The site on this target, an IS66 Orf2 family protein from an uncultured bacterium, poses two chemical problems at once. A strand offers backbone groups that need hydrogen-bond partners, while a nearby helix mixes greasy side chains with polar and charged ones. The binder, a nanobody, has to suit both surfaces. All structures and binding effects here come from computation, with nothing measured.

Target sequence: MFINESEIESIYLYKEAIDFRNGINGLSIFVERELEKNLFSRSLFVFINRNKSKLKVLYWDDNGFCLWQKRLEKSKYSWPIHMSSDKTIALTIQQFKWMLEGFNLRYWKPHEVLKYEKII

Starting nanobody: QVQLQESGGGLVQAGSSLRLACAATGSISSLDSMGWYRQAPGKQRGMVAIILNDGSTYYADSVKGRFTISRDNAKNTVYLQMNSLKPEDTATYYCHAMEIRASGDLERSTSYWGQGTQVTVSS

Folding the sequences together gives this model.
Amino acid sequence: MFINESEIESIYLYKEAIDFRNGINGLSIFVERELEKNLFSRSLFVFINRNKSKLKVLYWDDNGFCLWQKRLEKSKYSWPIHMSSDKTIALTIQQFKWMLEGFNLRYWKPHEVLKYEKII
Amino acid sequence: QVQLQESGGGLVQAGSSLRLACAATGSISSLDSMGWYRQAPGKQRGMVAIILNDGSTYYADSVKGRFTISRDNAKNTVYLQMNSLKPEDTATYYCHAMEIRASGDLERSTSYWGQGTQVTVSS
């Protein structure tokens, strides 16, 4: 991620899938028109494609926009549409990181203990 | 570097028209979009109209049907025709241009802004 995490104001995840032929222009217009959020804030705007295999993150980086994407090769993102009735879901930075690793936020367990055995 | 020069702002009565122009100069061969944003005192800067290289246009809902964006590609100049002006349209209008570079999983843009031109609409 090419942004200082301590300076992130908000992380907004859009609940519905969008057409991923949209680049910076299409997604920035969408944020302005449909989400009515401050496009030039220190916020991340997160989008998903229809089959939930790829996400995109739009953000302002001092002198321009960045649009970052990540694809899961053999699995799909668990899109947390049930976490809010609003068009967007606000995530903490830690929730966002877990979502990027493919975790299901609906069933997240943040304090799972790793088990190991000593082998002699 | 890209430089943007706005013109056409001013003080007008409600119901009047104005035409803004923005000329781009410098390293302009890679611009992907041009457009207009506006900011009233105490408000956030917001989109007014955008035109893409393919000629597609997009408008804020508050100006749709009253404002028209157009571009002269030969002159690298973008125009905003503002009809039926309302006091709510009073703002500083900023020309915006953007170029986009993609590498792997990251697109980056560079934004260029004009200095702004004041539009004031009296009732």
């Amino acid at each position: 991620m090419f942004i200082n995490e301590s300076e992130i104001e908000s992380i907004y995840l859009y609940k519905e899938a969008i057409d991923f032929r949209n680049g910076i222009n299409g997604l920035s217009i969408f944020v302005e028109r449909e989400l009515e959020k401050n496009l030039f804030s220190r916020s991340l705007f997160v989008f998903i494609n229809r089959n939930k295999s790829k996400l995109k993150v739009l953000y302002w980086d001092d002198n321009g926009f960045c649009l970052w994407q990540k694809r899961l090769e053999k699995s799909k993102y668990s899109w947390p549409i049930h976490m809010s009735s609003d068009k967007t879901i606000a995530l903490t930075i830690q929730q966002f990181k877990w979502m990027l690793e493919g975790f299901n936020l609906r069933y997240w367990k943040p304090h799972e203990v790793l088990k190991y055995e000593k082998i002699i | 570097q890209v430089q943007l020069q706005e013109s056409g702002g001013g003080l007008v009565q409600a119901g009047s028209s104005l035409r803004l122009a923005c000329a781009a100069t410098g390293s302009i061969s890679s611009l992907d979009s041009m457009g207009w944003y506006r900011q009233a005192p105490g408000k956030q800067r917001g989109m007014v109209a955008i035109i893409l290289n393919d000629g597609s246009t997009y408008y804020a809902d508050s100006v749709k049907g009253r404002f028209t964006i157009s571009r002269d590609n030969a002159k690298n100049t973008v125009y905003l025709q503002m009809n039926s002006l309302k006091p709510e349209d009073t703002a500083t209008y900023y020309c915006h241009a953007m170029e986009i570079r993609a590498s792997g999983d990251l697109e980056r843009s560079t934004s260029y802004w004009g200095q702004g031109t004041q539009v004031t609409v009296s009732s």

Residues are numbered sequentially along each chain, with no antibody scheme. At the start, the binder's CDR3 pairs with the target backbone from N63 to Q69, its CDR1 and CDR2 face the helix around target N25 and I29, and its framework covers target N38 and F40. Every mutation is in the binder, and each candidate is compared with its parent, the best design so far.

Would a candidate with D32->S, I50->V and Y58->W beat the starting design at binding?

Result: Most likely, yes, by prediction, and it becomes the parent. In CDR1, S32 hydrogen-bonds to target N25, which the aspartate only grazed. In CDR2, the larger W58 ring keeps target I29 and also reaches R33, while the shorter V50 loses its hold on I29. The new contacts plausibly outweigh that loss.

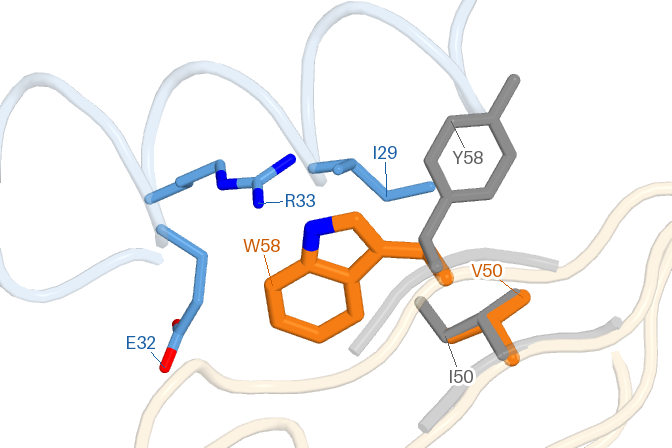
Y58->W and I50->V beside target I29, E32 and R33, with old side chains gray, new ones orange and target residues blue. Throughout, dashed lines are the polar contacts of just the one model drawn; some don't hold up in repeat predictions, and the text doesn't count them.

What do M98->L, L106->F and S111->A, all in CDR3, do to affinity?

Result: They raise predicted affinity, and all are carried forward. L106 touched target F2 and W68; F106 adds Y59, C66 and L67, suggesting that a flat ring suits this largely aromatic patch. L98 keeps target F65 but gives up I24 and N25. A111 preserves the serine's contacts with target W60 and N63. Binder R108 loses its salt bridge to target D61, which the combination evidently tolerates.

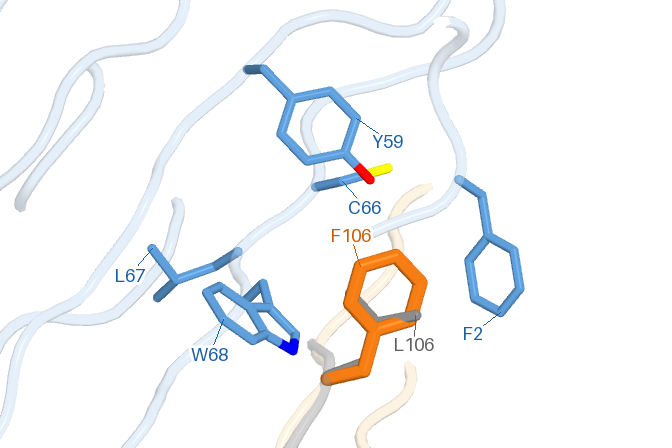
L106->F among target F2, Y59, C66, L67 and W68.

Does a candidate with D105->E, S109->N and T110->Q gain or lose affinity?

Result: It is predicted to lose heavily, and no reliable binding arrangement emerges. In the parent, D105 hydrogen-bonds to target Q69, S109 bonds to the backbone of target F65, and T110 only brushes target N63. Longer side chains may disturb this strand pairing.

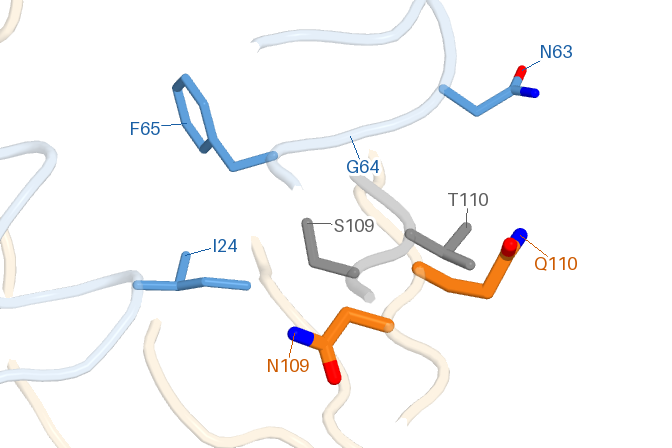
S109->N and T110->Q laid onto the parent's pose, near target I24, N63, G64 and F65.

If built, would D105->Q, S109->T and T110->L outdo the parent?

Result: Probably not; it falls far short in the model, with no trustworthy placement. Threonine keeps the hydroxyl at 109 but adds a methyl, which may crowd the approach to target F65. The other two mutations could also be responsible.

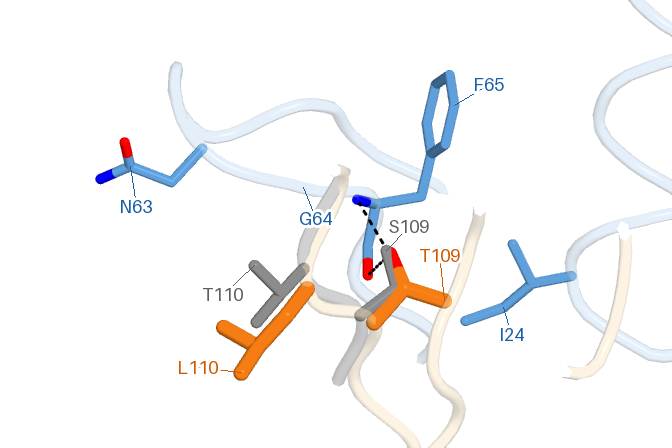
S109->T and T110->L near target I24, N63, G64 and F65.

How do W58->Y, R108->Y and S109->L affect affinity?

Result: They sharply reduce predicted affinity, leaving the docking uncertain. The parent's W58 rests on target I29, and its R108 makes only glancing contacts. Leucine at 109 has no side-chain group able to hydrogen-bond to target F65, a plausible cost.

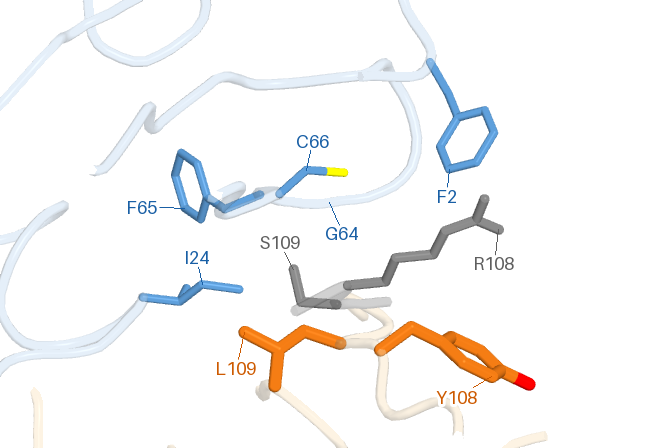
S109->L and R108->Y laid onto the parent's pose, with target F2, I24, G64, F65 and C66.

Is affinity gained or lost with V50->I, E99->T and G104->P?

Result: It is predicted to be gained, and this candidate becomes the parent. Restoring isoleucine at 50 recovers packing on target I29. The backbone of P104 hydrogen-bonds to target Q69, which glycine scarcely met, and proline may also stiffen the loop. Position 99 has no lasting target contact either way. Binder M47 gains target S28, while D105 keeps only its backbone pairing with Q69.

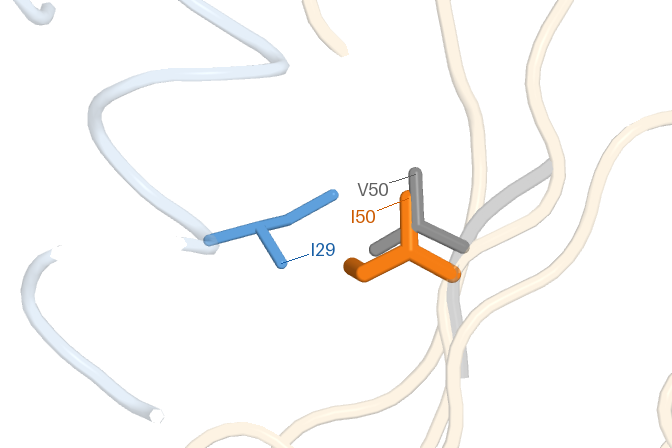
V50->I beside target I29.

Would I50->T, L52->Y and D105->G bind better than the parent?

Result: Probably not; predicted binding is much weaker. The smaller, polar T50 loses target I29, although Y52 now reaches it as well as N25. G105 still pairs with target Q69 but may loosen the loop. Elsewhere, binder S33 loses its bond to target N25, and L98 leaves target F65.

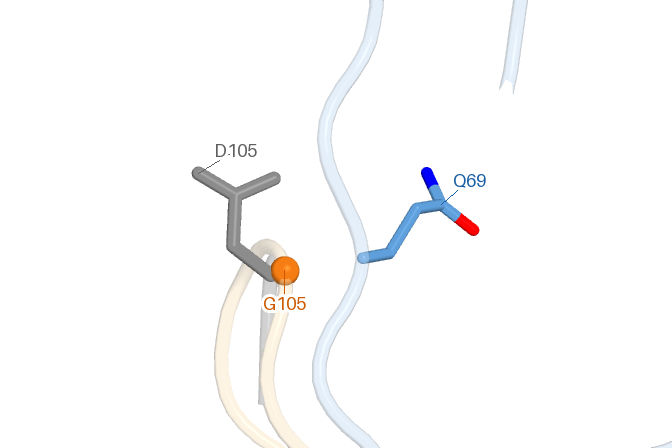
D105->G beside target Q69.

What happens to affinity with L98->M, I100->F and F106->W?

Result: Predicted affinity drops steeply, and the model finds no dependable complex. In the parent, L98 covers target F65, I100 covers target I24 and F106 fits the patch around target W68. The bigger rings may overfill their spaces.

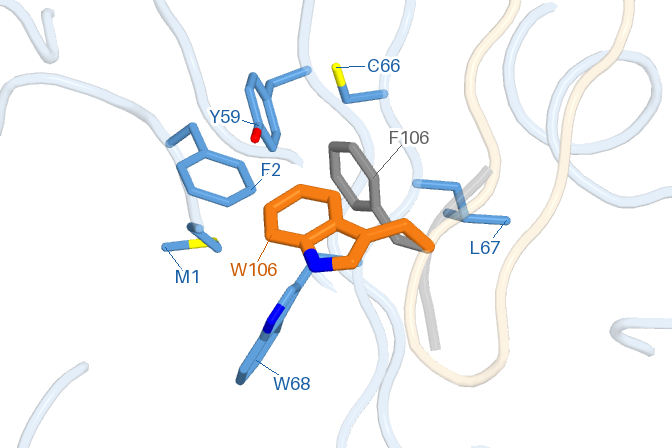
F106->W with target M1, F2, Y59, C66, L67 and W68.

Does affinity rise or fall with S32->L, S33->T and S109->T?

Result: It falls a long way in the prediction, with no settled binding position. Both CDR1 serines of the parent hydrogen-bond to target N25, which a leucine side chain cannot do. The threonines keep their hydroxyls but add branching where room may be scarce.

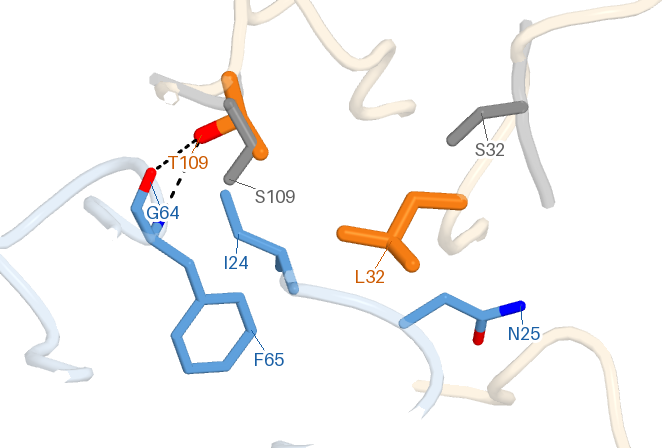
S109->T and S32->L with target I24, N25, G64 and F65.

Would a candidate carrying F106->W, E107->V and S109->I beat the parent?

Result: Probably not; it is predicted to trail badly and cannot be placed with confidence. The parent's E107 and S109 hydrogen-bond to the backbone of target I24 and F65, respectively. Nonpolar side chains could leave those groups without partners, and W106 may add crowding.

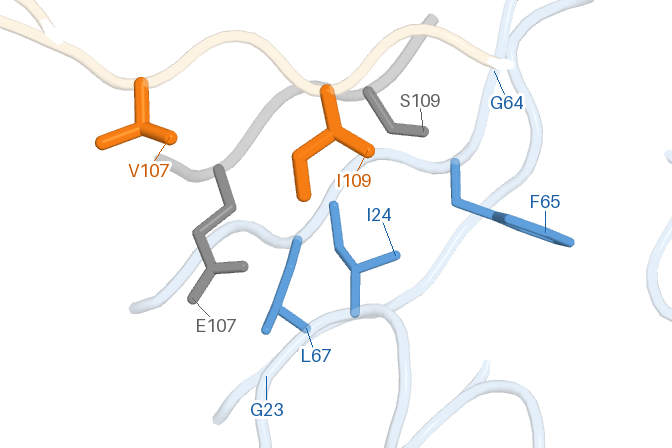
S109->I and E107->V laid onto the parent's pose, with target G23, I24, G64, F65 and L67.

What do W58->Y, L98->M and D105->V do to affinity?

Result: They greatly reduce it in the model. Y58 keeps target I29 but loses the contact that W58 now makes with target E32. M98 adds target I24 to F65, and V105 still pairs with target Q69. Binder F106 slips off target L67, and M47 trades target S28 for R33. These modest shifts do not fully explain so large a fall.

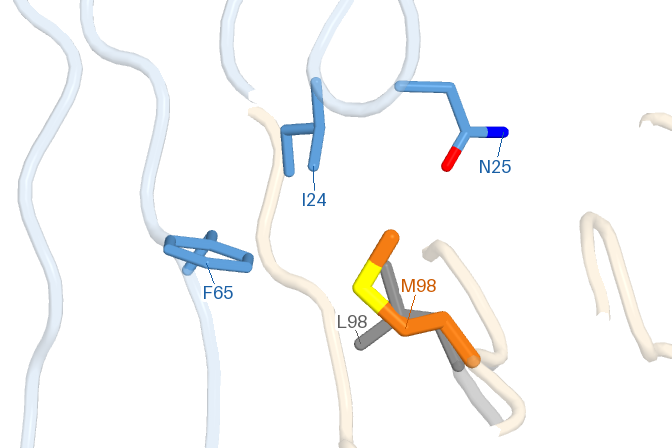
L98->M near target I24, N25 and F65.

Does the S33->R, I100->V and F106->V candidate gain or lose affinity?

Result: It loses a great deal of predicted affinity. R33 hydrogen-bonds to target S28 in place of N25. V100 no longer packs against target I24, and V106 retains only target W68, giving up Y59, C66 and L67. Both valines seem too short to cover these nonpolar surfaces.

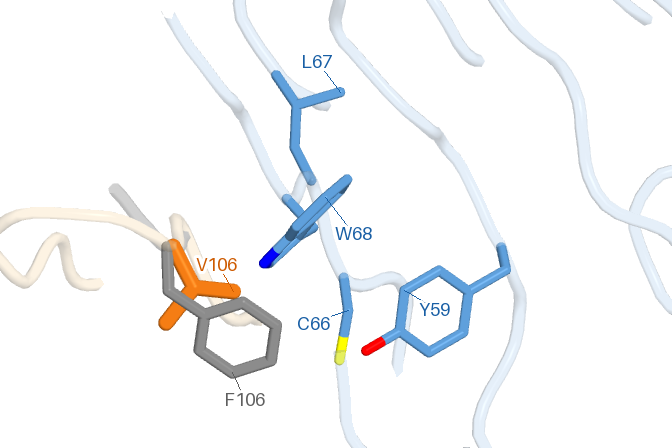
F106->V among target Y59, C66, L67 and W68.

If built, would D105->F, T110->Q and A111->Q outdo the parent?

Result: Probably not; it is modelled as far weaker, with no convincing arrangement. The parent's D105 and A111 hold the two ends of the pairing, at target Q69 and N63. Glutamine may fit poorly where alanine lies against target W60, but no single cause is isolated.

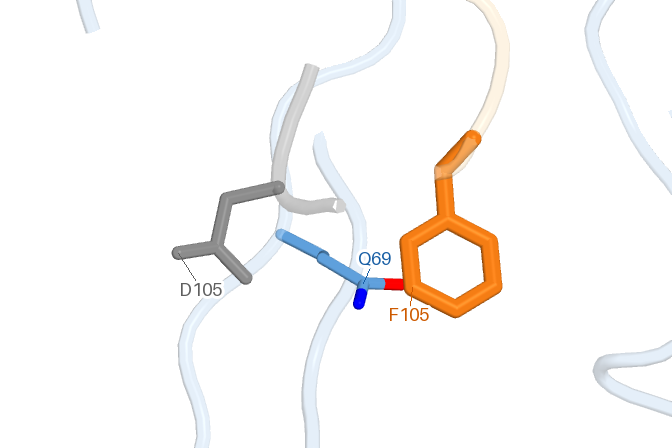
D105->F laid onto the parent's pose, beside target Q69.

How do L52->G, F106->I and S109->P affect affinity?

Result: They cut predicted affinity severely, and the binder's position becomes uncertain. Proline lacks both the backbone NH and the hydroxyl with which residue 109 can bond to target F65. G52 has no side chain to rest on target N25, and I106 has no ring to lay against target W68.

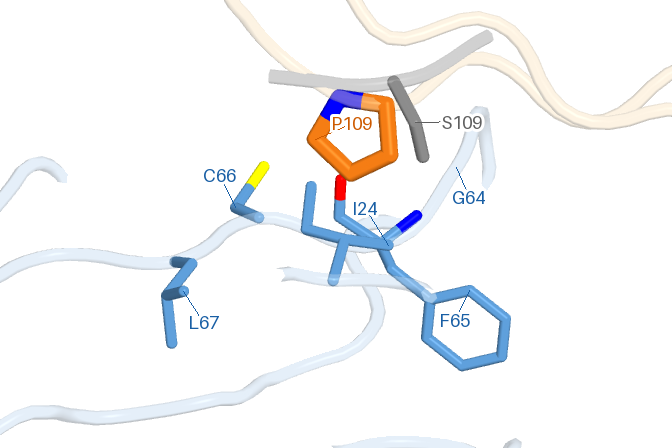
S109->P laid onto the parent's pose, with target I24, G64, F65, C66 and L67.

Is affinity gained or lost with S33->A, F106->Y and R108->S?

Result: It is predicted to be lost, by a clear but not drastic margin. Y106 stays in the aromatic patch, touches target F2 and hydrogen-bonds to target Y59. S108, like the arginine, only skims the target. A33 cannot keep the hydrogen bond to target N25, the most visible cost, though burying the tyrosine's hydroxyl could also matter.

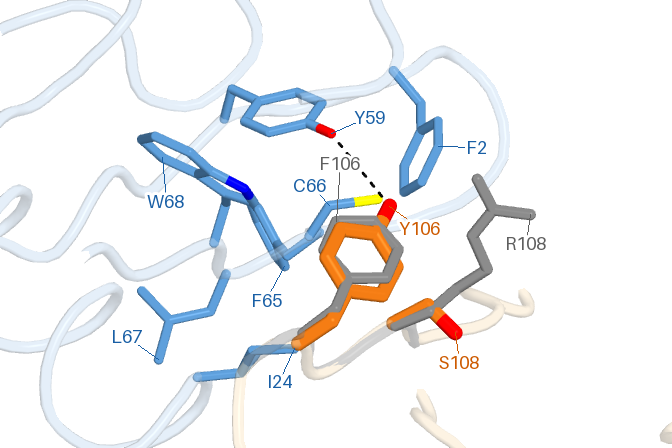
F106->Y and R108->S with target F2, I24, Y59, F65, C66, L67 and W68.

Would I50->F, D105->G and A111->V bind better than the parent?

Result: Probably not; the prediction puts it far behind. F50 keeps target I29, G105 keeps its pairing with target Q69, V111 adds target G64 and F65, and binder R108 regains its salt bridge to target D61. However, binder I100 loses target I24, P104 loses Q69 and F106 loses L67. A shift in CDR3 may cost more than the new contacts bring.

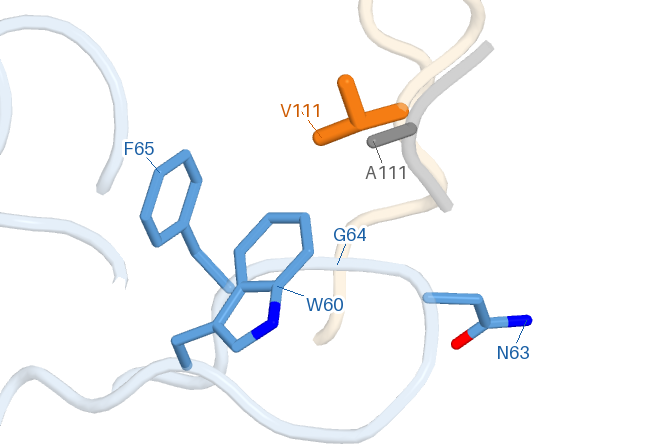
A111->V beside target W60, N63, G64 and F65.

What do S32->Y, I100->L and F106->V do to affinity?

Result: They lower predicted affinity sharply, and no credible docking remains. A bulky ring replaces the serine bonded to target N25, and the side chain on target I24 changes shape. Valine at 106 probably underfills the aromatic patch, as it appeared to earlier.

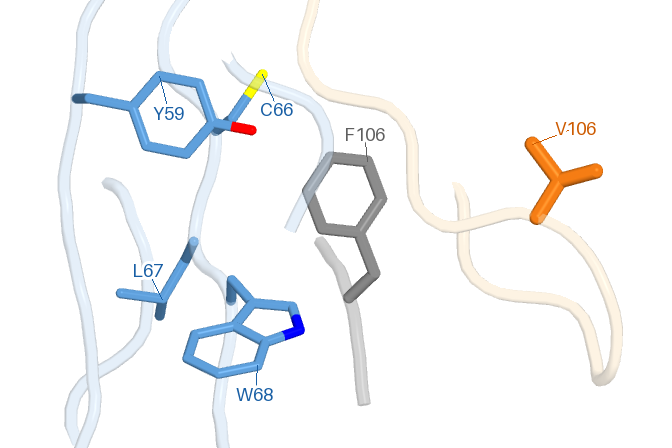
F106->V laid onto the parent's pose, among target Y59, C66, L67 and W68.

The best design overall is the candidate that introduced V50->I, E99->T and G104->P. It also carries D32->S, Y58->W, M98->L, L106->F and S111->A, and position 50 is back to its original isoleucine. It is predicted to bind far better than the start, with moderate confidence in the modelled interface.

Final nanobody: QVQLQESGGGLVQAGSSLRLACAATGSISSLSSMGWYRQAPGKQRGMVAIILNDGSTWYADSVKGRFTISRDNAKNTVYLQMNSLKPEDTATYYCHALTIRASPDFERSTAYWGQGTQVTVSS

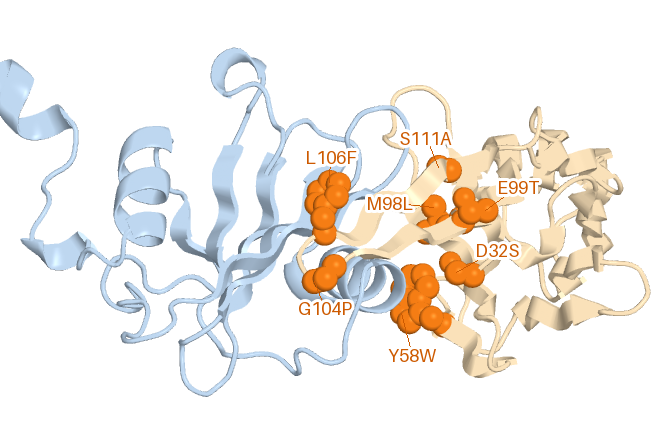
The whole final complex, with the target pale blue, the binder pale orange and side chains that differ from the start as orange spheres.

Because mutations always came in groups, the preferences at single positions are inferences. The predictions favor a CDR3 that pairs with the target backbone through binder D105, E107, S109 and A111, with P104 also bonding to target Q69. They favor phenylalanine at 106 for target Y59, C66, L67 and W68, and medium nonpolar side chains, L98 and I100, for target F65 and I24.

Along the helix, they favor the small hydroxyls of binder S32 and S33 toward target N25, with L52 packing there too, and I50 and W58 over target I29. Binder M47 also lies on this helix, while Y37 and W113 cover target F40 and Q44 meets target N38; these framework positions are untested.

The predictions argue against replacing S109: every candidate that does so loses a reliable binding arrangement. They also disfavor candidates that replace D105, even when its backbone bond survives, that put tryptophan or a small branched side chain at 106, or that give up the CDR1 serines. Extra contacts appear to be worth little if they unsettle the fit of CDR3.